# Mutational analysis of a minibinder against an Agaricomycetes intronic ORF protein

## The starting design

The starting design is an 88-residue minibinder that lays two helices across a largely helical surface of its target. That target is the protein encoded by an intronic ORF in the rns gene of Agaricomycetes, or possibly one domain of it. All structures and binding outcomes described here are computed predictions, not measurements.

Target sequence: MNKEDSQFERMLTNAWVILKYLLFSHIMFKDMEKALFNLWLEWFVGFCDADANFQVFPKKRSYLTKEGILNEYYNIGYGFHIGLSIKDLPLLEKVKTQLNSIGHIYVYSHRDEARWAVTKKTELIYLIETVFEKQPLLTEHQRVRYARLKYGVLNNFNRVETLGEYEKFIHRNYVETNILDNYYTSGTAFDNWILGFVNGEGCFYVHKKGHLVFYIEHTDKQVLELIKTRLSLSPNILDRGNRNSTRKDTYSLTISSKKDILAIRSLCENPLLNKLEGQKLVQYNNWQVNA

Starting sequence: SDPILEWKKELVKEAKAELNAAKALYKLAKIAYSAKEPGAKEAYKYFKKAYKEDKAKYKSYKKDVEESERQLRAEERYNRRGGGRRRR

In silico complex, binder last:
Amino acid sequence: MNKEDSQFERMLTNAWVILKYLLFSHIMFKDMEKALFNLWLEWFVGFCDADANFQVFPKKRSYLTKEGILNEYYNIGYGFHIGLSIKDLPLLEKVKTQLNSIGHIYVYSHRDEARWAVTKKTELIYLIETVFEKQPLLTEHQRVRYARLKYGVLNNFNRVETLGEYEKFIHRNYVETNILDNYYTSGTAFDNWILGFVNGEGCFYVHKKGHLVFYIEHTDKQVLELIKTRLSLSPNILDRGNRNSTRKDTYSLTISSKKDILAIRSLCENPLLNKLEGQKLVQYNNWQVNA
Amino acid sequence: SDPILEWKKELVKEAKAELNAAKALYKLAKIAYSAKEPGAKEAYKYFKKAYKEDKAKYKSYKKDVEESERQLRAEERYNRRGGGRRRR
């Protein structure tokens, strides 16, 4: 073995050692990136429980047979969207970017709406596999609507021959698992979900007497009870009834005691958790300084 | 300058840098695999997947910037033709 062969062997060994180090560093970087994304998903799914729309709808179609008979059928459309005030357009752009820039944002100035919509099948599959199968929705309403969308998209259920068949598909019962008992009872996952849910459904206002009030109204009493229990909030959840004949009963969780307000503020200010975003953050900041 | 568009452009730059790094590591892993280095097959499979994922991400971010640029140009053209607010 001459001097040149020994130097070449050392160069190959050093190159392989460097490649192993780069492999290890890259894996660690990707694992951290994935962990941060999963942390954000906890917030995002809470936000979807509040404000997302999982759409399934029939589209009537017709054609003439060779015999001249008019036949009718129904295509089934699937979509996902979040609509916010135009003031929250930056928030919608950030959300879209976190999800690989899927979908499209439409702006409807006449009704003060920015809408992020996902309608392409490949992009709906991306949402299913990357988001909702990894971080489950907690409200019963959204779990049922999501399960229906998931079934239709993944099984290519794109057409029915009668409206009766469509109605059977739409009214199929979603069978819940005990996901709430097992998934969100430990760690910070439920806290991040609460922050996302509050970002959509929470209301921060100052009473005319100057004290702080926070409340959530929602049709899902069980979810409000879990939030109350998690944050050790004092008030009973009130049944607001069905004020509009087109809506299910709503429930409210309203807090105003100094202890309960501190619990909400501690959640929103916790540096280990996701933050309120967009106009809700502005509302929160204005709220906490106007005591 | 549009702050959202500038932010998206920075994301494209970051995604491009990640893609270039993944491509280089994929090429190196392929060489090591061809040389039958121990563990090189697993490194090759890993970096091949990482490269494909980073490439898809970069393309998506770039497409989003291009769409936003077209939208901004259309808004500027509308405003020059008198679509904006007038004072008289």
């Amino acid at each position: 073995m001459n001097k040149e062969d020994s130097q070449f062997e050392r160069m190959l060994t050093n190159a392989w050692v460097i490649l192993k180090y780069l492999l290890f560093s890259h894996i660690m970087f990707k694992d951290m990136e994935k962990a941060l994304f999963n942390l954000w998903l906890e917030w995002f799914v809470g936000f979807c429980d509040a404000d997302a729309n999982f759409q399934v709808f029939p589209k009537k179609r017709s054609y003439l047979t060779k015999e001249g008979i008019l036949n009718e059928y129904y295509n089934i459309g699937y979509g996902f969207h979040i609509g916010l005030s135009i003031k929250d357009l930056p928030l919608l752009e950030k959300v879209k970017t976190q999800l690989n820039s899927i979908g499209h944002i439409y702006v409807y100035s006449h009704r003060d709406e920015a809408r992020w919509a996902v309608t392409k099948k490949t992009e709906l599959i991306y949402l299913i596999e990357t988001v909702f199968e990894k971080q489950p929705l907690l409200t019963e309403h959204q779990r049922v609507r999501y399960a229906r969308l998931k079934y239709g998209v993944l099984n290519n259920f794109n057409r029915v021959e009668t409206l009766g068949e469509y109605e059977k598909f739409i009214h199929r019962n979603y069978v819940e698992t005990n996901i709430l008992d097992n998934y969100y009872t430990s760690g910070t996952a439920f806290d991040n979900w609460i922050l996302g849910f509050v970002n959509g459904e929470g209301c921060f206002y100052v009473h005319k007497k100057g004290h702080l009030v926070f409340y959530i109204e929602h049709t899902d009493k069980q979810v409000l009870e879990l939030i109350k229990t998690r944050l050790s909030l004092s008030p009973n959840i009130l049944d607001r009834g069905n004020r509009n004949s087109t809506r299910k009963d709503t429930y409210s969780l309203t807090i105003s005691s100094k202890k309960d307000i501190l619990a909400i503020r501690s959640l929103c200010e916790n540096p280990l958790l996701n933050k309120l975003e967009g106009q809700k953050l502005v509302q929160y900041n204005n709220w906490q300084v106007n005591a | 300058s549009d702050p959202i568009l500038e932010w998206k452009k920075e994301l494209v730059k970051e995604a491009k840098a990640e893609l270039n790094a993944a491509k280089a590591l994929y090429k190196l892993a392929k060489i090591a695999y061809s040389a039958k280095e121990p563990g090189a097959k697993e490194a090759y499979k890993y970096f091949k997947k990482a490269y494909k994922e980073d490439k898809a991400k970069y393309k998506s971010y770039k497409k989003d910037v291009e769409e936003s640029e077209r939208q901004l140009r259309a808004e500027e053209r509308y405003n020059r033709r008198g679509g904006g607010r007038r004072r008289r």

On the binder's first helix, I4, W7, K8 and L11 meet the target helix carrying P90, E93, K94 and T97. Binder residues around the connecting loop, from L25 to F47, cover target residues between W16 and I27. The second helix then runs past target K30 toward S101 and H104.

## D to N at position 64 and S to D at position 68

The design with D to N at position 64 and S to D at position 68 is predicted to perform on par with the running best. On the second helix, binder N64 replaces a salt bridge to target K96 with a hydrogen bond. A negative charge near target E93 disappears, but binder D68 introduces another, so the effects may cancel. Neither mutation is kept.

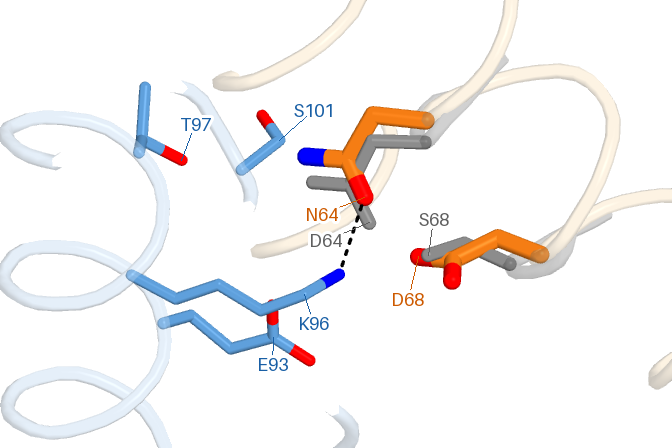
Positions 64 (D to N) and 68 (S to D), with old side chains in gray, new ones in orange, and target E93, K96, T97 and S101 in blue. In every panel, a dashed line is a polar contact in that particular model; the text counts only contacts that most of the models share.

## W to F at position 7

With W to F at position 7, predicted binding deteriorates versus the running best. The binder's tryptophan rests against target E93, K94 and T97, whereas phenylalanine finds no lasting contact, probably because its smaller ring cannot span them. W7 stays.

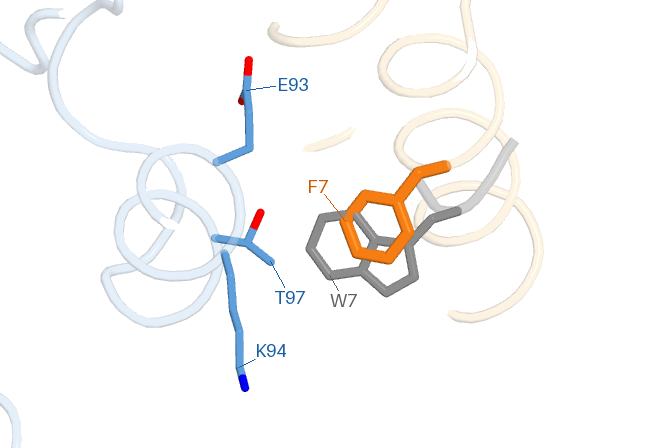
W to F at position 7, beside target E93, K94 and T97.

## Y to H at position 46

Y to H at position 46 is predicted to benefit binding relative to the running best. Like tyrosine, histidine at this second-helix position touches target L23 and I27 and hydrogen-bonds to target H26, although it no longer packs against H26. The smaller ring may accommodate that bond more comfortably. The mutation is carried forward.

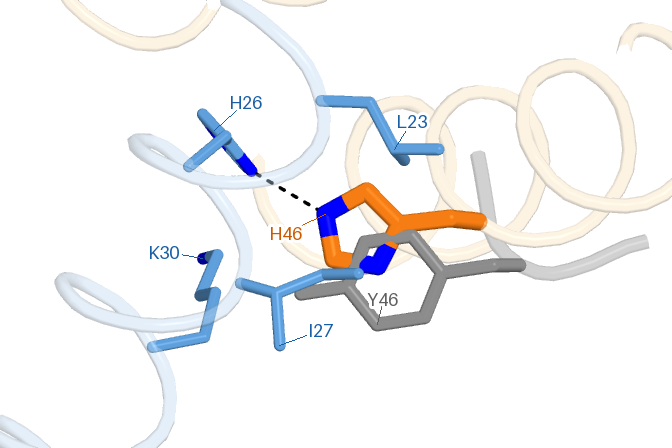
Y to H at position 46, with target L23, H26, I27 and K30.

## D to W at position 54 and E to G at position 67

Together, D to W at position 54 and E to G at position 67 make a far poorer predicted binder than the running best. Beforehand, binder D54 forms a salt bridge with target K30, and binder E67 lies against target H104. The mutant cannot be placed reliably, so its contacts are unknown. A lost charge pair, added bulk and a helix weakened by glycine could all contribute. Both mutations are discarded.

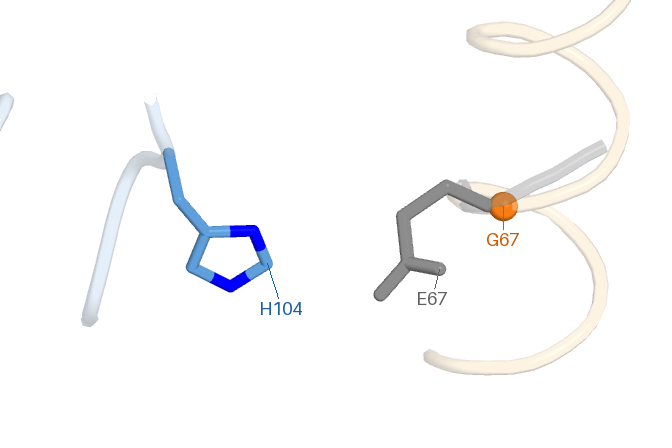
E to G at position 67 near target H104, with the variant laid onto the earlier design's pose.

## Q to K at position 71

With Q to K at position 71, the binder's hold is expected to match that of the running best. A hydrogen bond to target H104 gives way to one with the backbone of I105 on the same strand, apparently an even trade. Binder Q71 stays.

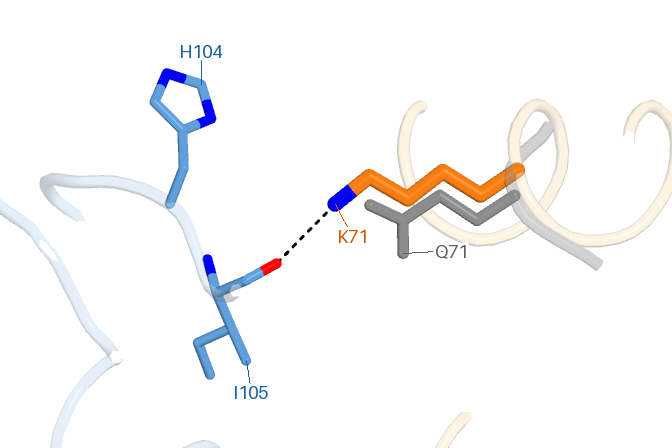
Q to K at position 71, beside target H104 and I105.

## W to Y at position 7

Following W to Y at position 7, the modelled complex is less stable than with the running best. Tyrosine, like phenylalanine, fails to maintain contact with target E93, K94 and T97. This suggests that the site needs tryptophan's broad double ring, which is retained.

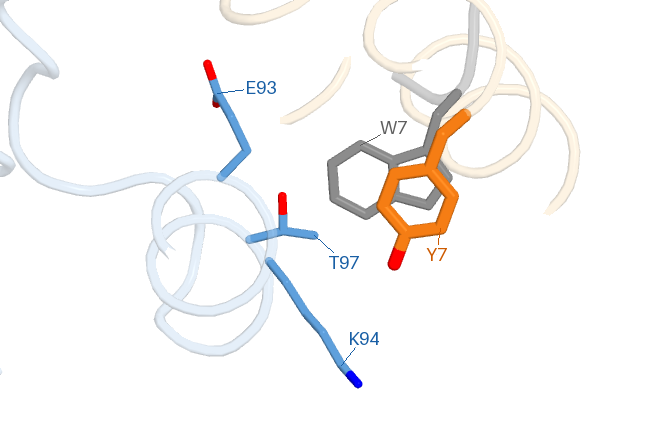
W to Y at position 7, with target E93, K94 and T97.

## I to F at position 4 and E to A at position 53

The design with I to F at position 4 and E to A at position 53 is predicted to perform worse than the running best. Binder I4 nestles against target L89, P90 and E93, while phenylalanine reaches only P90. Alanine gives up a glancing contact with target K30, which gains a salt bridge to binder E18. Poorer packing at position 4 is a plausible cause, but the two effects cannot be separated. Neither mutation is kept.

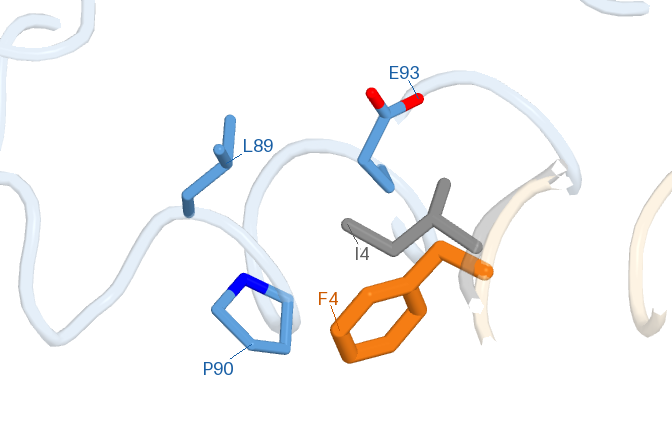
I to F at position 4, near target L89, P90 and E93.

## Y to L at position 61

With Y to L at position 61, predicted binding improves over the running best. Both side chains lean on target T97 from the second helix, and far away the backbone of binder P38 gains a hydrogen bond to target W16. The local contacts do not explain the improvement. Leucine is carried forward.

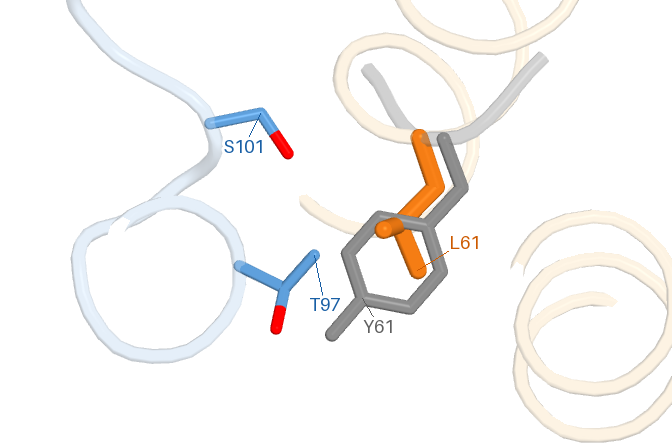
Y to L at position 61, beside target T97 and S101.

## A to V at position 40

A to V at position 40 is predicted to be neutral relative to the running best. Either residue touches target W16 from early in the second helix, and the hydrogen bond from binder P38 disappears. The extra bulk brings no evident benefit, and alanine stays.

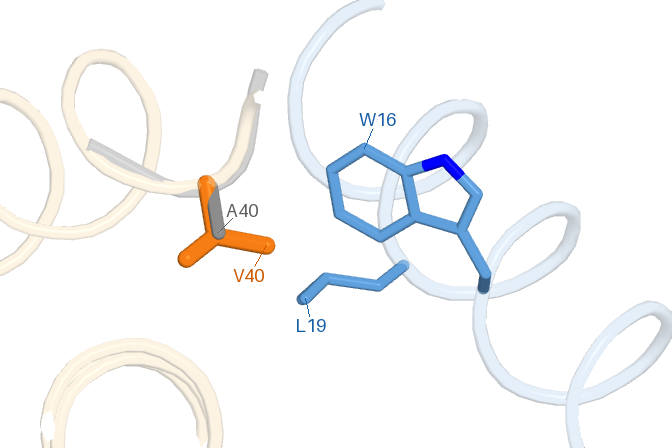
A to V at position 40, with target W16 and L19.

## E to K at position 18 and A to I at position 32

E to K at position 18 and A to I at position 32 together make a better predicted binder than the running best. On the first helix, binder K18 preserves contact with target F29 and turns a like-charge pairing with target E33 into a salt bridge, although it lies near target K30. Binder I32 extends the contact with target W16 to A15 and L19.

Elsewhere, binder F47 reaches target L19 and binder K57 hydrogen-bonds to the backbone of target T97, while binder P38 loses its bond. Matched charges and greater hydrophobic burial may both help, but neither is tested alone. Both mutations are carried forward.

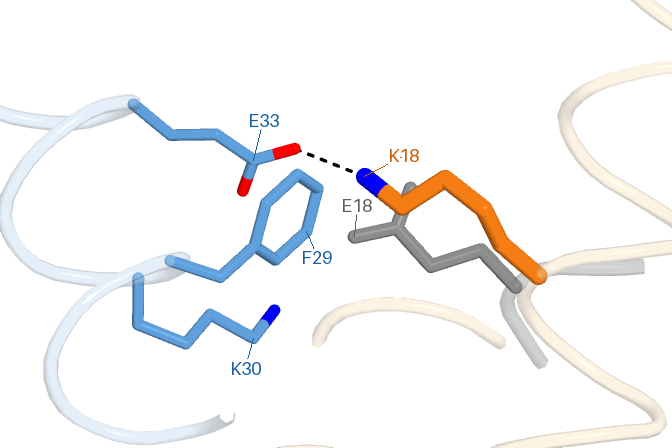
E to K at position 18, near target F29, K30 and E33.

## H to Q at position 46

With H to Q at position 46, the binder's hold is expected to loosen relative to the running best. Glutamine still touches target L23 but loses I27 and the hydrogen bond to H26. Binder L11 and K18 also lose packing contacts. A compact polar ring seems to suit this site better than a flexible amide or the larger tyrosine. Histidine stays.

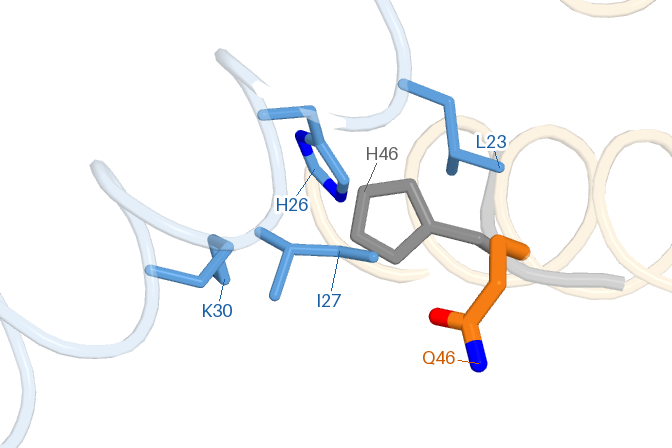
H to Q at position 46, with target L23, H26, I27 and K30.

## Q to R at position 71

Following Q to R at position 71, the modelled complex is about as stable as with the running best. Arginine exchanges the hydrogen bond to target H104 for a salt bridge with target E93, and binder E67 pairs with target K96. Water may compete with these pairs enough to limit their value. The mutation is not kept.

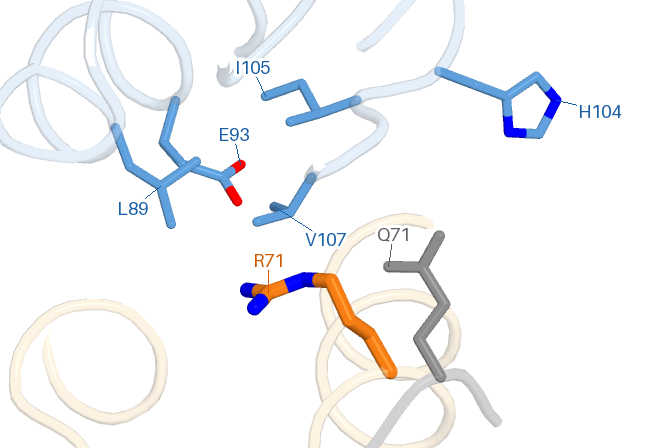
Q to R at position 71, among target L89, E93, H104, I105 and V107.

## S to A at position 60 and Q to R at position 71

The design with S to A at position 60 and Q to R at position 71 is predicted to perform much like the running best. Serine and alanine both merely graze target N100 and S101, and the salt bridges seen with arginine alone recur. Binder E37 gains contact with target L12, while binder K18 and L61 lose their packing. Alanine appears to add little, and neither mutation is kept.

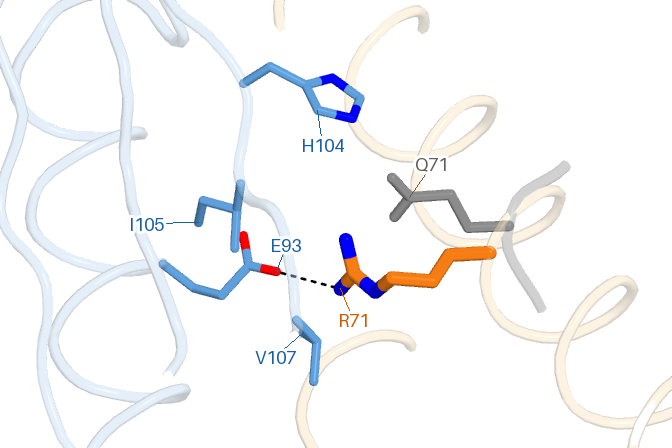
Q to R at position 71, with target E93, H104, I105 and V107.

## E to T at position 14

With E to T at position 14, predicted binding holds steady versus the running best. Neither residue at this first-helix position engages the target consistently, which may explain the indifference. Binder K18 no longer lies close to target K30, without evident benefit. Glutamate stays.

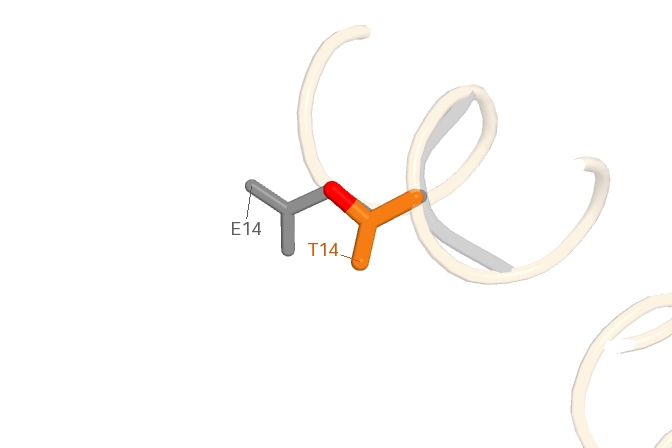
E to T at position 14, with no target residue close enough to be drawn.

## The final design

The best design overall combines Y to H at position 46, Y to L at position 61, E to K at position 18 and A to I at position 32. It is predicted to bind far better than the starting design, and its interface is modelled with confidence.

Final sequence: SDPILEWKKELVKEAKAKLNAAKALYKLAKIIYSAKEPGAKEAYKHFKKAYKEDKAKYKSLKKDVEESERQLRAEERYNRRGGGRRRR

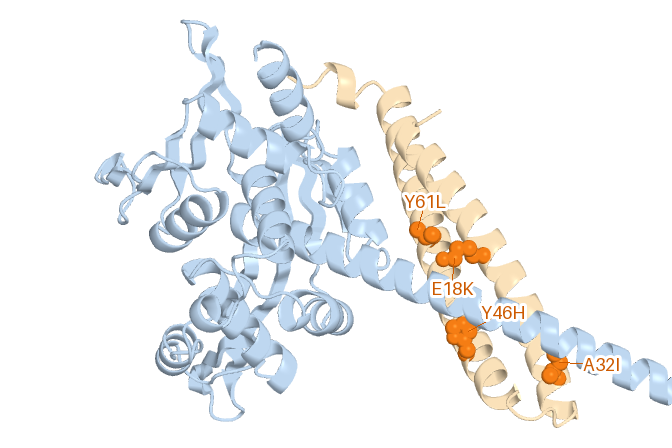
The final complex, with the target in pale blue, the binder in pale orange and side chains that differ from the start as orange spheres.

## What the target wants from a binder

The predictions favor close packing on two target patches. Against target L89 to T97, they favor tryptophan at binder position 7, leucine over tyrosine at 61 and, less certainly, isoleucine at 4. Against target A15 to E33, they favor a compact, hydrogen-bonding histidine at binder position 46, along with the combination of a positive lysine at 18 and a hydrophobic isoleucine at 32.

They disfavor single rings at binder position 7, glutamine at 46, phenylalanine at 4 paired with alanine at 53, and especially tryptophan at 54 paired with glycine at 67. Preserving the acidic residues facing target K30 therefore seems prudent. The substitutions tried at binder positions 14, 40, 60, 64, 68 and 71 leave predicted binding about the same, even when they add salt bridges.